Designing a minibinder against a Deinococcus universal stress protein

The target is a nucleotide-binding universal stress protein of the UspA family, from Deinococcus.

Target sequence: MFRQVLVPVDFGVCSVRAVHHACDLVRAIGGSLTLLHVLEDVEDTSPDGEAARRAESRLRTLAGRSRRPAHVVVEPGHGRPVAQVILAVAARLRAELLVLGPHGQADPDSRQLGRVTRDLLLEARLPVQVVPGRWPLPGPPGARWRMLAGEG

Starting binder sequence: MIRVKFSREGDRLNASIEVPEEYGLDSVEFRSYSPNYSELILTFGDRRRVFAIAIRGRKYPLDPSFDGLLVFQDPEEFAENFREYLEFLIRKAR

The predicted pose of the binder on its target:
């Protein structure tokens, strides 16, 4: 049973869609929702700083769709790869499901999965759901594409 | 209620799914392609939703036409969690 759902958020359209999906999920099956933003800005030196407060406020706005209390977490990256920070937080919270968008903020229409999503699919040790984003499909899709995981 | 029966056919995980008529679902198919990859196909009239269902492995196909990808760590985790997820997907896809 997925009782603790974690959604990493970079505020791009794909992650916002993932938040909306996760809100619907926890409403339907009962559970708790945590929204996580990883601070990559080297200018942020404090969890009580302006960047952290802005991120927290944006997360709470997104969480407003849920009728259930949603938890928000802002985690400093400290130079680590974003996926590693996400997995560390998931372990700390004992998350039971990751819900992700396929892309980050910079390239929401790519036909390739974003780097954070690829890394999480390769390294996560909990279930992962990827919520579809916009795909650059100039017509009906005639072919499928594949992501190869290095784990086998 | 939704009923799911899991079986193994060689190294593949298979699922037999029965969905009550009140869900408004015209058909449901679970197509197993490999030990680690299956597709769940939901049909509502002329609308079709396709979800990739994977067990952690070497490939995670993501077709732009898919409505999502769900990756489980192992077959036991899949079996324990899939029915509740299926009910959610059916309600959301409607």
């Amino acid at each position: 049973m997925f009782r603790q759902v974690l959604v990493p958020v970079d505020f791009g359209v794909c992650s916002v869609r993932a938040v909306h999906h996760a809100c619907d999920l926890v409403r339907a099956i009962g559970g708790s929702l945590t929204l996580l933003h990883v601070l990559e800005d080297v200018e942020d030196t404090s969890p009580d700083g302006e960047a952290a407060r802005r991120a927290e406020s944006r997360l709470r706005t997104l969480a407003g769709r849920s009728r259930r209390p949603a938890h928000v977490v802002v985690e400093p990256g400290h130079g680590r790869p974003v996926a590693q920070v996400i997995l560390a937080v998931a372990a700390r919270l004992r998350a039971e499901l990751l819900v992700l968008g396929p892309h980050g903020q910079a390239d929401p229409d790519s036909r390739q999965l974003g780097r954070v999503t690829r890394d999480l699919l390769l390294e996560a040790r909990l279930p992962v759901q990827v919520v579809p984003g916009r795909w650059p499909l100039p017509g009906p899709p005639g072919a499928r594409w594949r992501m190869l995981a290095g784990e086998g | 209620m939704i009923r799911v029966k899991f079986s193994r056919e060689g190294d593949r995980l298979n699922a037999s799914i029965e969905v009550p008529e009140e869900y408004g679902l015209d058909s449901v198919e679970f197509r197993s392609y490999s030990p680690n990859y299956s597709e769940l196909i939901l049909t509502f009239g002329d609308r079709r939703r396709v979800f990739a269902i994977a067990i952690r492995g070497r490939k995670y196909p993501l077709d732009p036409s898919f409505d999502g990808l769900l990756v489980f760590q192992d077959p036991e985790e899949f079996a324990e969690n899939f029915r509740e997820y299926l009910e959610f997907l059916i309600r959301k896809a409607r």

Every structure and every statement about binding here comes from computation rather than measurement.

The first design carries p.Gly57Ser, p.Asn81Gln and p.Lys92Arg, and its computed binding is about level with that of the starting binder, which remains the reference. Ser57, in a loop, only grazes target Leu122. In the binder's helix, Gln81 still lies against target Phe2 but gives up the hydrogen bond to the backbone of Met1. Arg92 keeps the salt bridge to target Asp24 while losing contact with His21. The binder shifts, and gains and losses may roughly cancel.

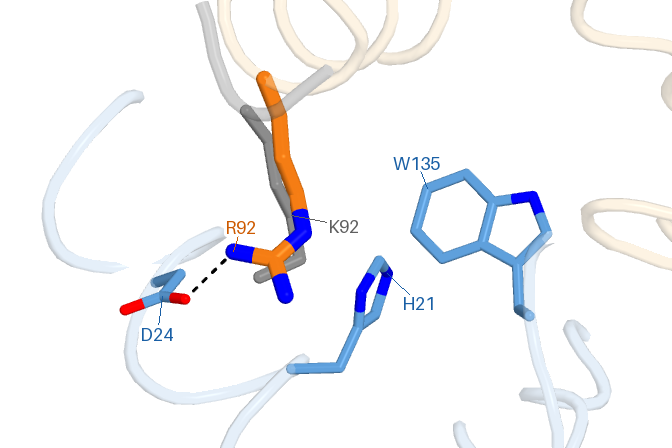
The site of p.Lys92Arg, with the old side chain gray, the new one orange, and target His21, Asp24 and Trp135 blue. Each close-up shows one of several predicted models, with close polar atoms joined by dashes; the text counts only contacts that most of the models share.

With p.Pro61Tyr, computed binding goes down sharply. The loop proline only brushes target Met147, and with tyrosine the calculation cannot place the binder reliably. Losing so faint a contact hardly explains the result; the loop may depend on proline's restricted backbone or lack room for an aromatic ring.

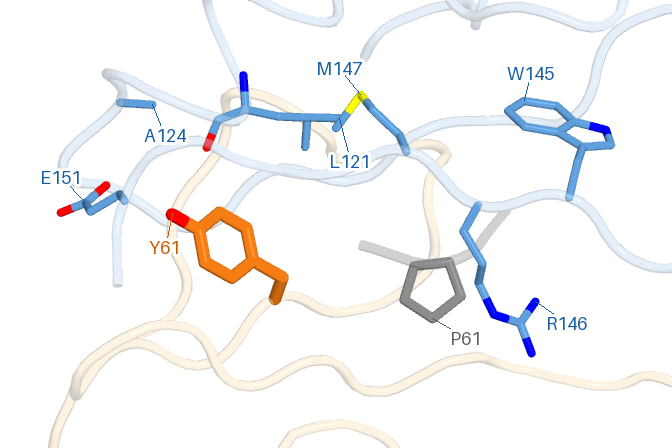
The p.Pro61Tyr variant laid onto the earlier pose, near target Trp145, Arg146 and Met147.

The mutation p.Asp67His is favored by the calculation. Asp67, in the same loop, makes only glancing contact with target Pro132, whereas histidine rests against Trp135 and Pro136. A largely neutral ring plausibly suits these nonpolar surfaces better than a carboxylate, which is costly to strip of water. Although binder Tyr85 loses its packing against target Gln129, this design becomes the reference.

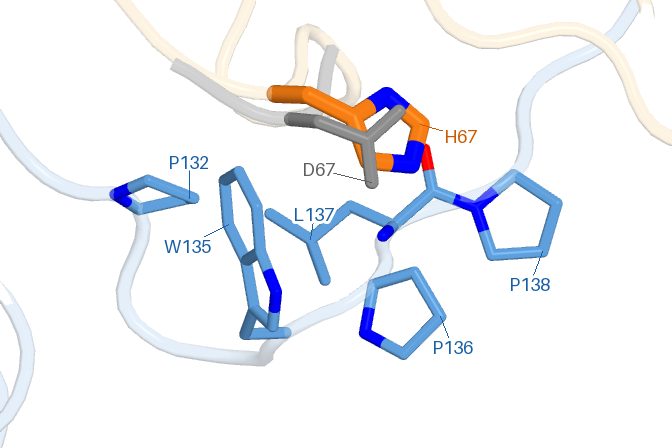
The site of p.Asp67His beside target Pro132, Trp135, Pro136, Leu137 and Pro138.

Adding p.Phe66Glu, p.Gln73Asn and p.Glu77Gln sends computed binding up by a large margin. Phe66 merely skims target Pro132 and Leu137, but Glu66 forms a salt bridge with Arg111. The shorter Asn73 stays against target Arg125 and releases Leu126. Gln77, at the near end of the helix, keeps the contact with target Pro127 and adds one with Leu126. Its amide, unlike a carboxylate, can donate a hydrogen bond, and it now bonds to the backbone of Arg125. As the pose shifts, binder Arg56 moves away from the like charge of Arg125 and bonds to the backbone of target Leu121. The credit belongs to the group, and all three mutations enter the reference.

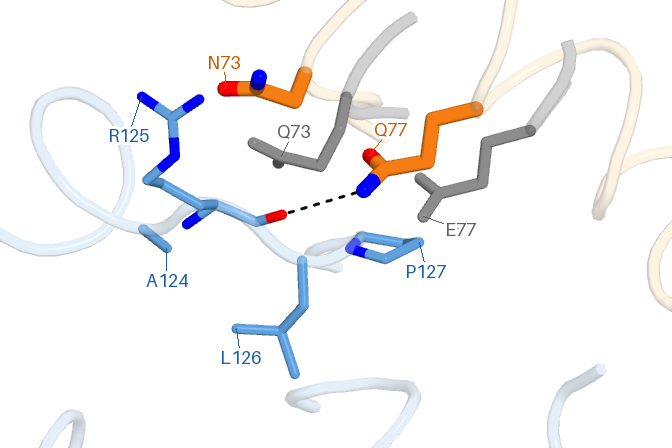
The mutations p.Gln73Asn and p.Glu77Gln beside target Ala124, Arg125, Leu126 and Pro127.

On this background, p.Pro61Tyr ranks worse. Proline now sits against target Leu148, while tyrosine meets Pro140 in a shifted pose. Binder Ala52 and Ala54 gain contact with target Trp145, but Phe51 leaves Trp135 and Arg56 loses its bond to Leu121. The ring seems to be accommodated at the expense of contacts elsewhere, and the reference is unchanged.

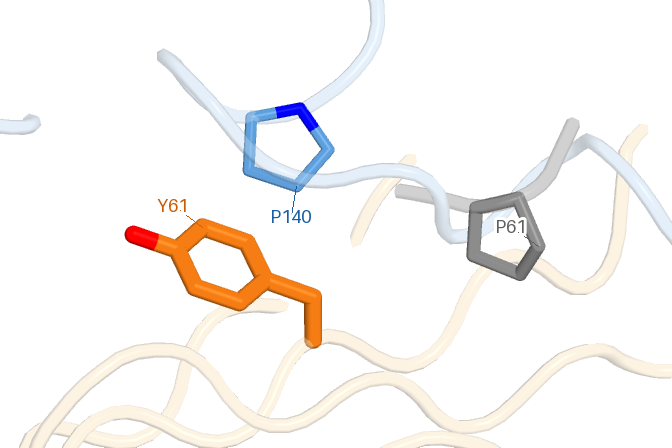
The site of p.Pro61Tyr near target Pro140, with the old binder laid onto the new pose.

The calculation strongly disfavors p.Pro64Ser. This loop proline nestles against target Leu113 and Val130, while serine makes only faint contact with Leu113 and Arg144. A small polar side chain probably covers that hydrophobic patch poorly, and it also leaves the loop freer to move. Proline is retained.

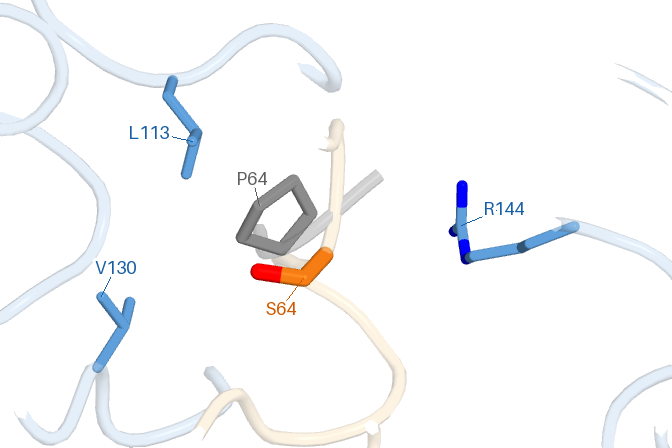
The site of p.Pro64Ser with target Leu113, Val130 and Arg144.

With p.Phe88Trp, the design ranks far worse. Phe88 extends from the binder's helix onto His21, Asp24 and Leu25 of a target helix. The tryptophan variant has no dependable pose, so its contacts cannot be read. A close fit between two helices may suit a phenyl ring and leave too little space for an indole. The mutation is dropped.

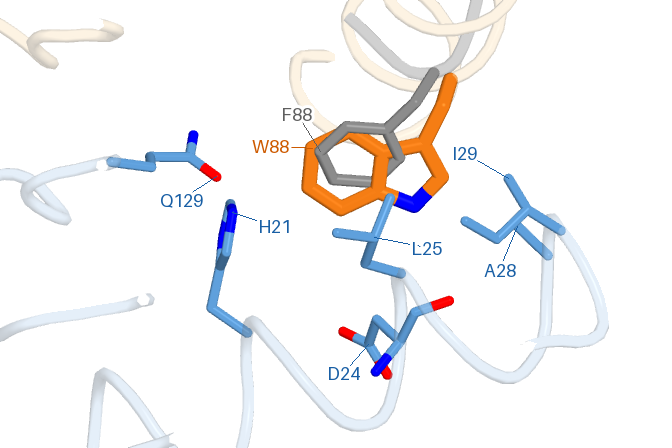
The site of p.Phe88Trp among target His21, Asp24, Leu25, Ala28, Ile29 and Gln129.

Computed binding goes down when p.Val4Ile, p.Tyr37Glu and p.Ala52Ser are made together in the binder's strands. None of the original residues holds a steady target contact, and neither does Ile4. Glu37 and Ser52 both reach target Trp145, but the pose shifts, parting binder Pro64 from target Val130 and Val50 from Pro140. Polar groups against an indole may be poor compensation for these nonpolar contacts. The reference stays as it is.

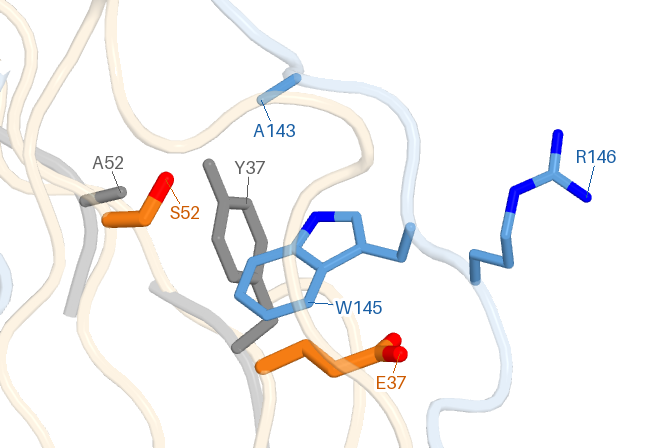
The mutations p.Tyr37Glu and p.Ala52Ser near target Ala143, Trp145 and Arg146.

The combination of p.Arg48Met, p.Glu66Lys and p.Phe88Asn is heavily disfavored by the calculation, which finds no convincing placement for it. In the reference, strand residue Arg48 makes a main-chain hydrogen bond with target Gly139, Glu66 pairs with Arg111, and Phe88 covers part of the target helix. Lysine would bring a like charge toward Arg111, and asparagine would remove the aromatic surface. Either could be costly, but their effects cannot be separated, and none of the three mutations is kept.

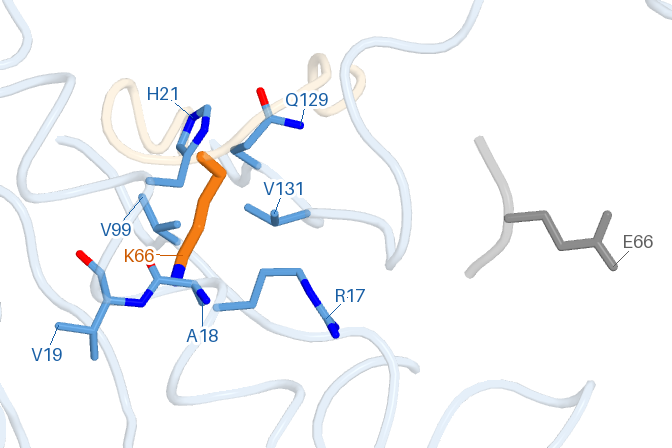
The site of p.Glu66Lys, with the variant laid onto the earlier pose and target Arg17, His21, Gln129 and Val131 among the residues drawn.

A design with p.Tyr33Lys, p.Arg48Thr and p.Pro64Lys ranks worse and is set aside. Strand position 33 has no steady target contact with either side chain. Thr48 lacks the main-chain bond to target Gly139, and Lys64 lies against Trp145 instead of Leu113 and Val130. The hydrophobic patch again loses its proline, though the other mutations may contribute.

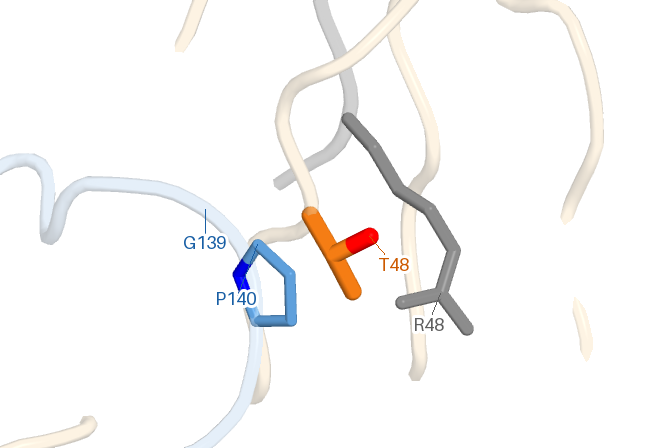
The site of p.Arg48Thr beside target Gly139 and Pro140.

Made alone, p.Pro64Lys also brings computed binding down. The lysine finds no lasting partner, the pose shifts, and neighboring Ser65 loses target Pro102. This substitution is therefore enough to incur a penalty. Together with the serine result, it suggests that the site prefers a compact, rigid, nonpolar residue, and the reference keeps Pro64.

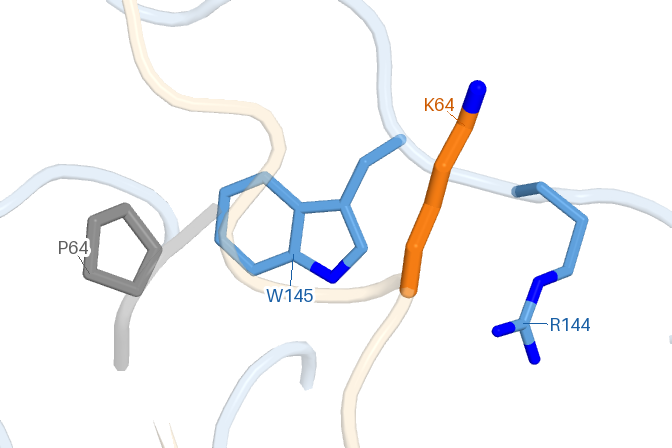
The site of p.Pro64Lys near target Arg144 and Trp145, with the old binder laid onto the new pose.

The calculation disfavors the set p.Arg49Phe, p.Glu66Trp and p.Gln77His. In the strand, Phe49 loses the contact that arginine makes with target Pro136. Trp66 exchanges the Arg111 salt bridge for light brushes with target Pro132 and Trp145. His77 reaches target Phe2 and keeps Pro127, but lacks the bond to the Arg125 backbone. The added rings apparently fail to repay the lost polar interactions, and the reference stands.

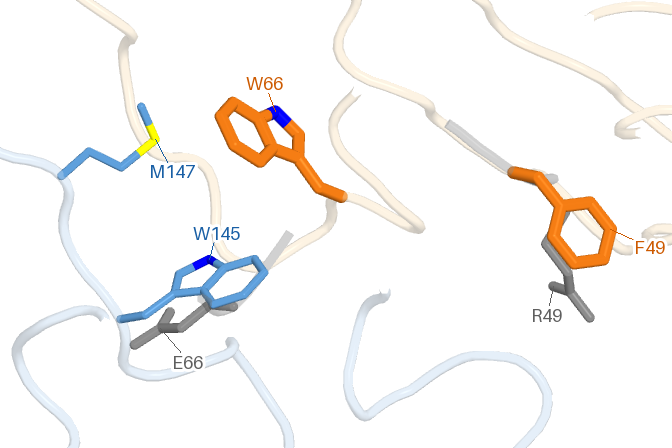
The mutations p.Glu66Trp and p.Arg49Phe with target Trp145 and Met147, the old binder laid onto the new pose.

With p.Asp26Thr, computed binding goes up. Neither residue at this strand position touches the target steadily, and elsewhere binder Glu84 simply moves from target Ile29 to Met1. The contacts do not explain the gain. Threonine generally suits a β-strand better than aspartate does, so an effect on the binder's own fold is possible. This design becomes the reference.

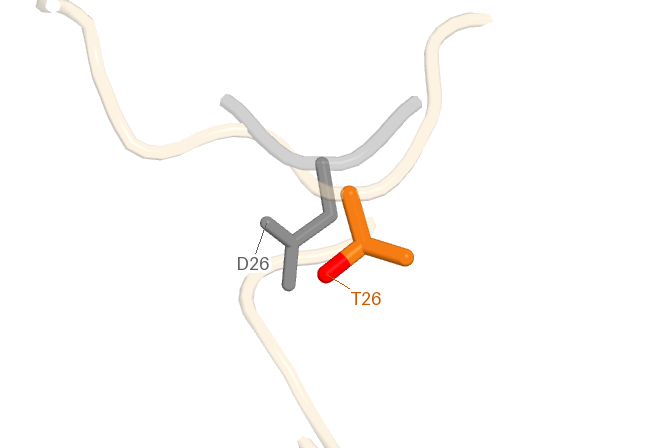
The site of p.Asp26Thr, with no target residue close enough to be drawn.

Combining p.Arg58Lys, p.Pro64Ser and p.Asn73Gln gives a design that ranks worse. Lys58 loses a marginal loop contact with target Leu122, and Ser64 scarcely reaches Leu113. Gln73 bonds to the backbone of target Ala124 and Leu126 in place of asparagine's bond to Arg125, while binder Arg56 switches from Leu121 to Leu122 in the shifted pose. The earlier serine result makes position 64 a likely contributor, though perhaps not the only one. None of these mutations is carried forward.

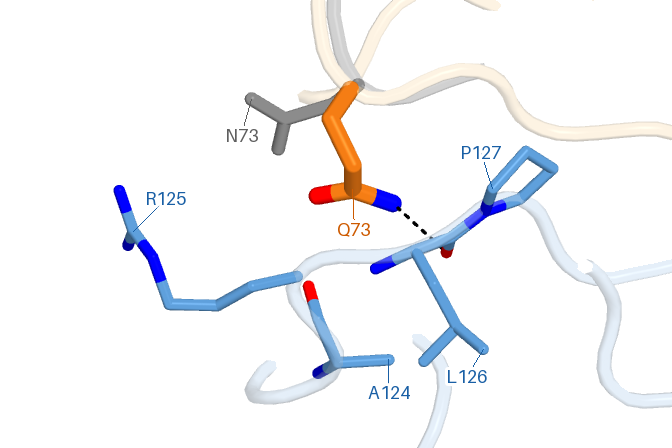
The site of p.Asn73Gln with target Ala124, Arg125, Leu126 and Pro127.

Applied to the current reference, p.Pro61Tyr lowers computed binding steeply. Tyrosine keeps proline's partner, target Leu148, and adds Trp145 and Ala149, while binder Arg56 gains a salt bridge to Glu151. However, the pose changes, and binder Arg49 and Phe51 lose target Pro136 and Trp135, respectively. Tyrosine is disfavored on every background tested, which suggests that preserving the loop's shape matters more than enlarging its local contact. Proline stays.

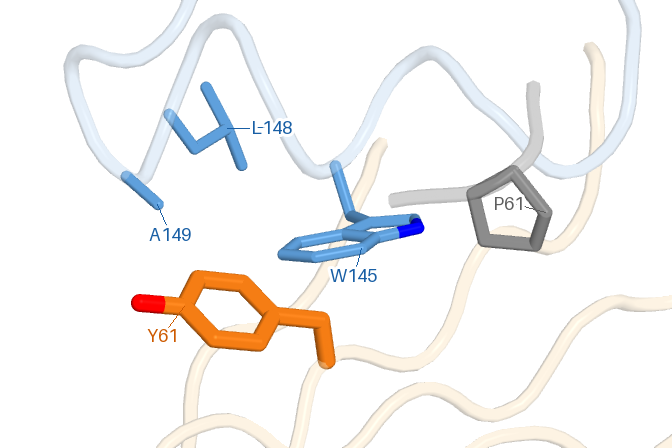
The site of p.Pro61Tyr near target Trp145, Leu148 and Ala149, with the old binder laid onto the new pose.

The design carrying p.Arg56Ala ranks far worse. From its loop, Arg56 hydrogen-bonds to the backbone of target Leu121, Ala124 and Leu126, where a helix ends and the chain turns. A guanidinium group is well suited to gathering the carbonyl oxygens exposed at such a turn, and alanine makes no steady contact. The binder shifts and its Glu66 pairs with target Arg134, evidently without making up the loss. Arginine is retained.

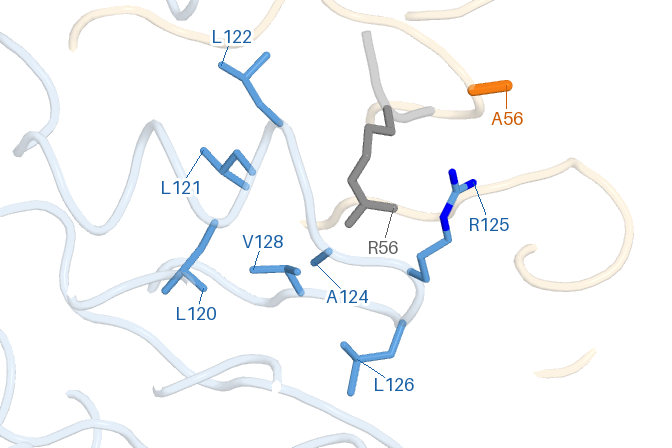
The site of p.Arg56Ala beside target Leu121, Ala124, Leu126 and their neighbors.

Computed binding goes down markedly with p.Phe51Tyr, p.Arg56Val and p.His67Phe. In the strand, Tyr51 keeps target Trp135 but loses Pro136. Val56, like alanine, cannot supply arginine's hydrogen bonds. His67, which in the reference now contacts target Leu137 and bonds to Arg144, gives way to a ring that cannot form that bond and only skims the surface. The loss of Arg56 could account for much of the decline, so the other mutations cannot be judged individually. The reference is unchanged.

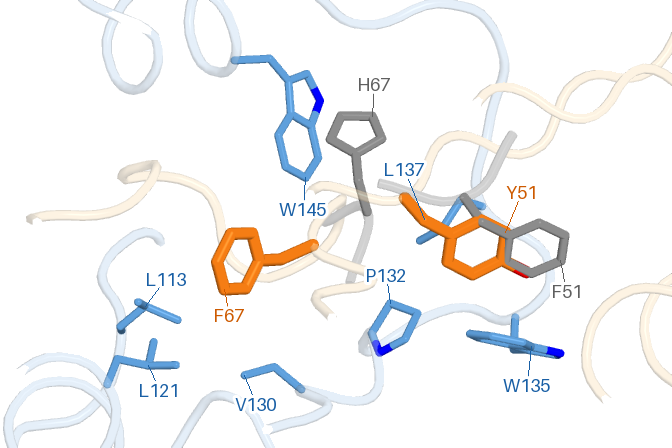
The mutations p.His67Phe and p.Phe51Tyr with target residues including Val130, Pro132, Trp135 and Leu137.

On its own, p.Asn73Gln is disfavored by the calculation. The longer amide gains contact with target Leu126 and bonds to its backbone, but loses the hydrogen bond to Arg125. Binder Arg56 also loses its bond to Leu121, as it did when this mutation came with others. Glutamine may intrude on the turn that the arginine holds, so asparagine is kept.

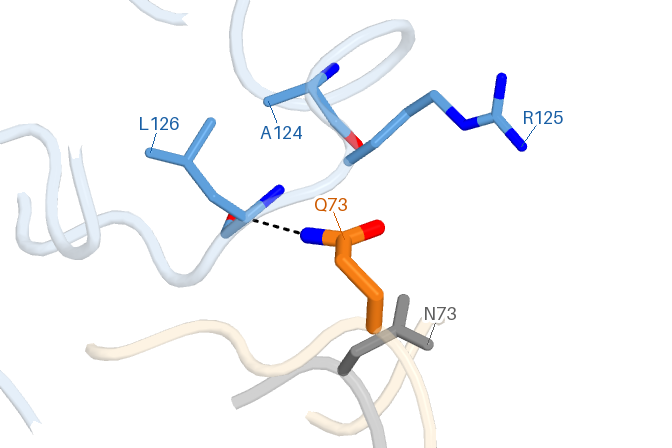
The site of p.Asn73Gln beside target Ala124, Arg125 and Leu126.

The best design overall carries p.Asp26Thr, p.Phe66Glu, p.Asp67His, p.Gln73Asn and p.Glu77Gln. It ranks far better than the starting binder, and its interface is predicted with confidence.

Final binder sequence: MIRVKFSREGDRLNASIEVPEEYGLTSVEFRSYSPNYSELILTFGDRRRVFAIAIRGRKYPLDPSEHGLLVFNDPEQFAENFREYLEFLIRKAR

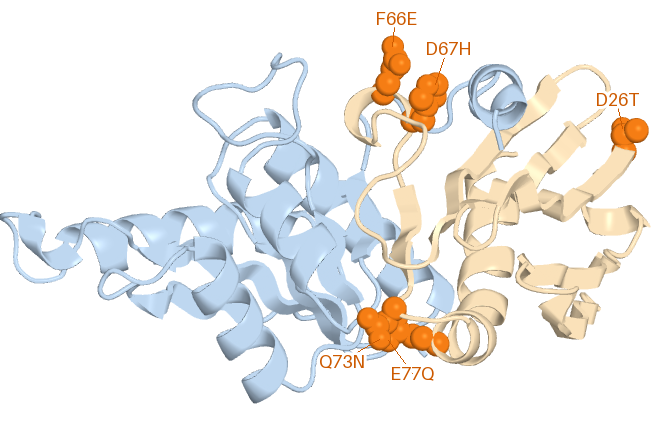
The final complex, with the target pale blue, the binder pale orange, and side chains that differ from the start as orange spheres.

The predictions favor a binder that pairs a strand with target Val128 to Val130, as the main chain of binder Leu69 and Val71 does, and secures the surfaces on either side. At the target turn from Leu121 to Leu126, they favor arginine at binder position 56 to bond with the backbone, and the short amide of asparagine at 73. Gln77 and Glu66 belong to a favored combination but are not tested alone, and the salt bridge from Glu66 to target Arg111 does not persist in the final model.

In the binder's loop, the calculation prefers proline at 61 and at 64, the latter covering target Leu113 and Val130, and histidine over aspartate at 67, near target Trp135 to Leu137. Along the binder's helix, it favors phenylalanine at 88 against target His21, Asp24 and Leu25, with a positive residue at 92 pairing with Asp24. Away from the interface, it prefers threonine to aspartate at 26. The changes to avoid, by these predictions, are tyrosine at 61, tryptophan at 88, polar or charged replacements for Pro64, and short nonpolar replacements for Arg56, even when they bring new contacts elsewhere.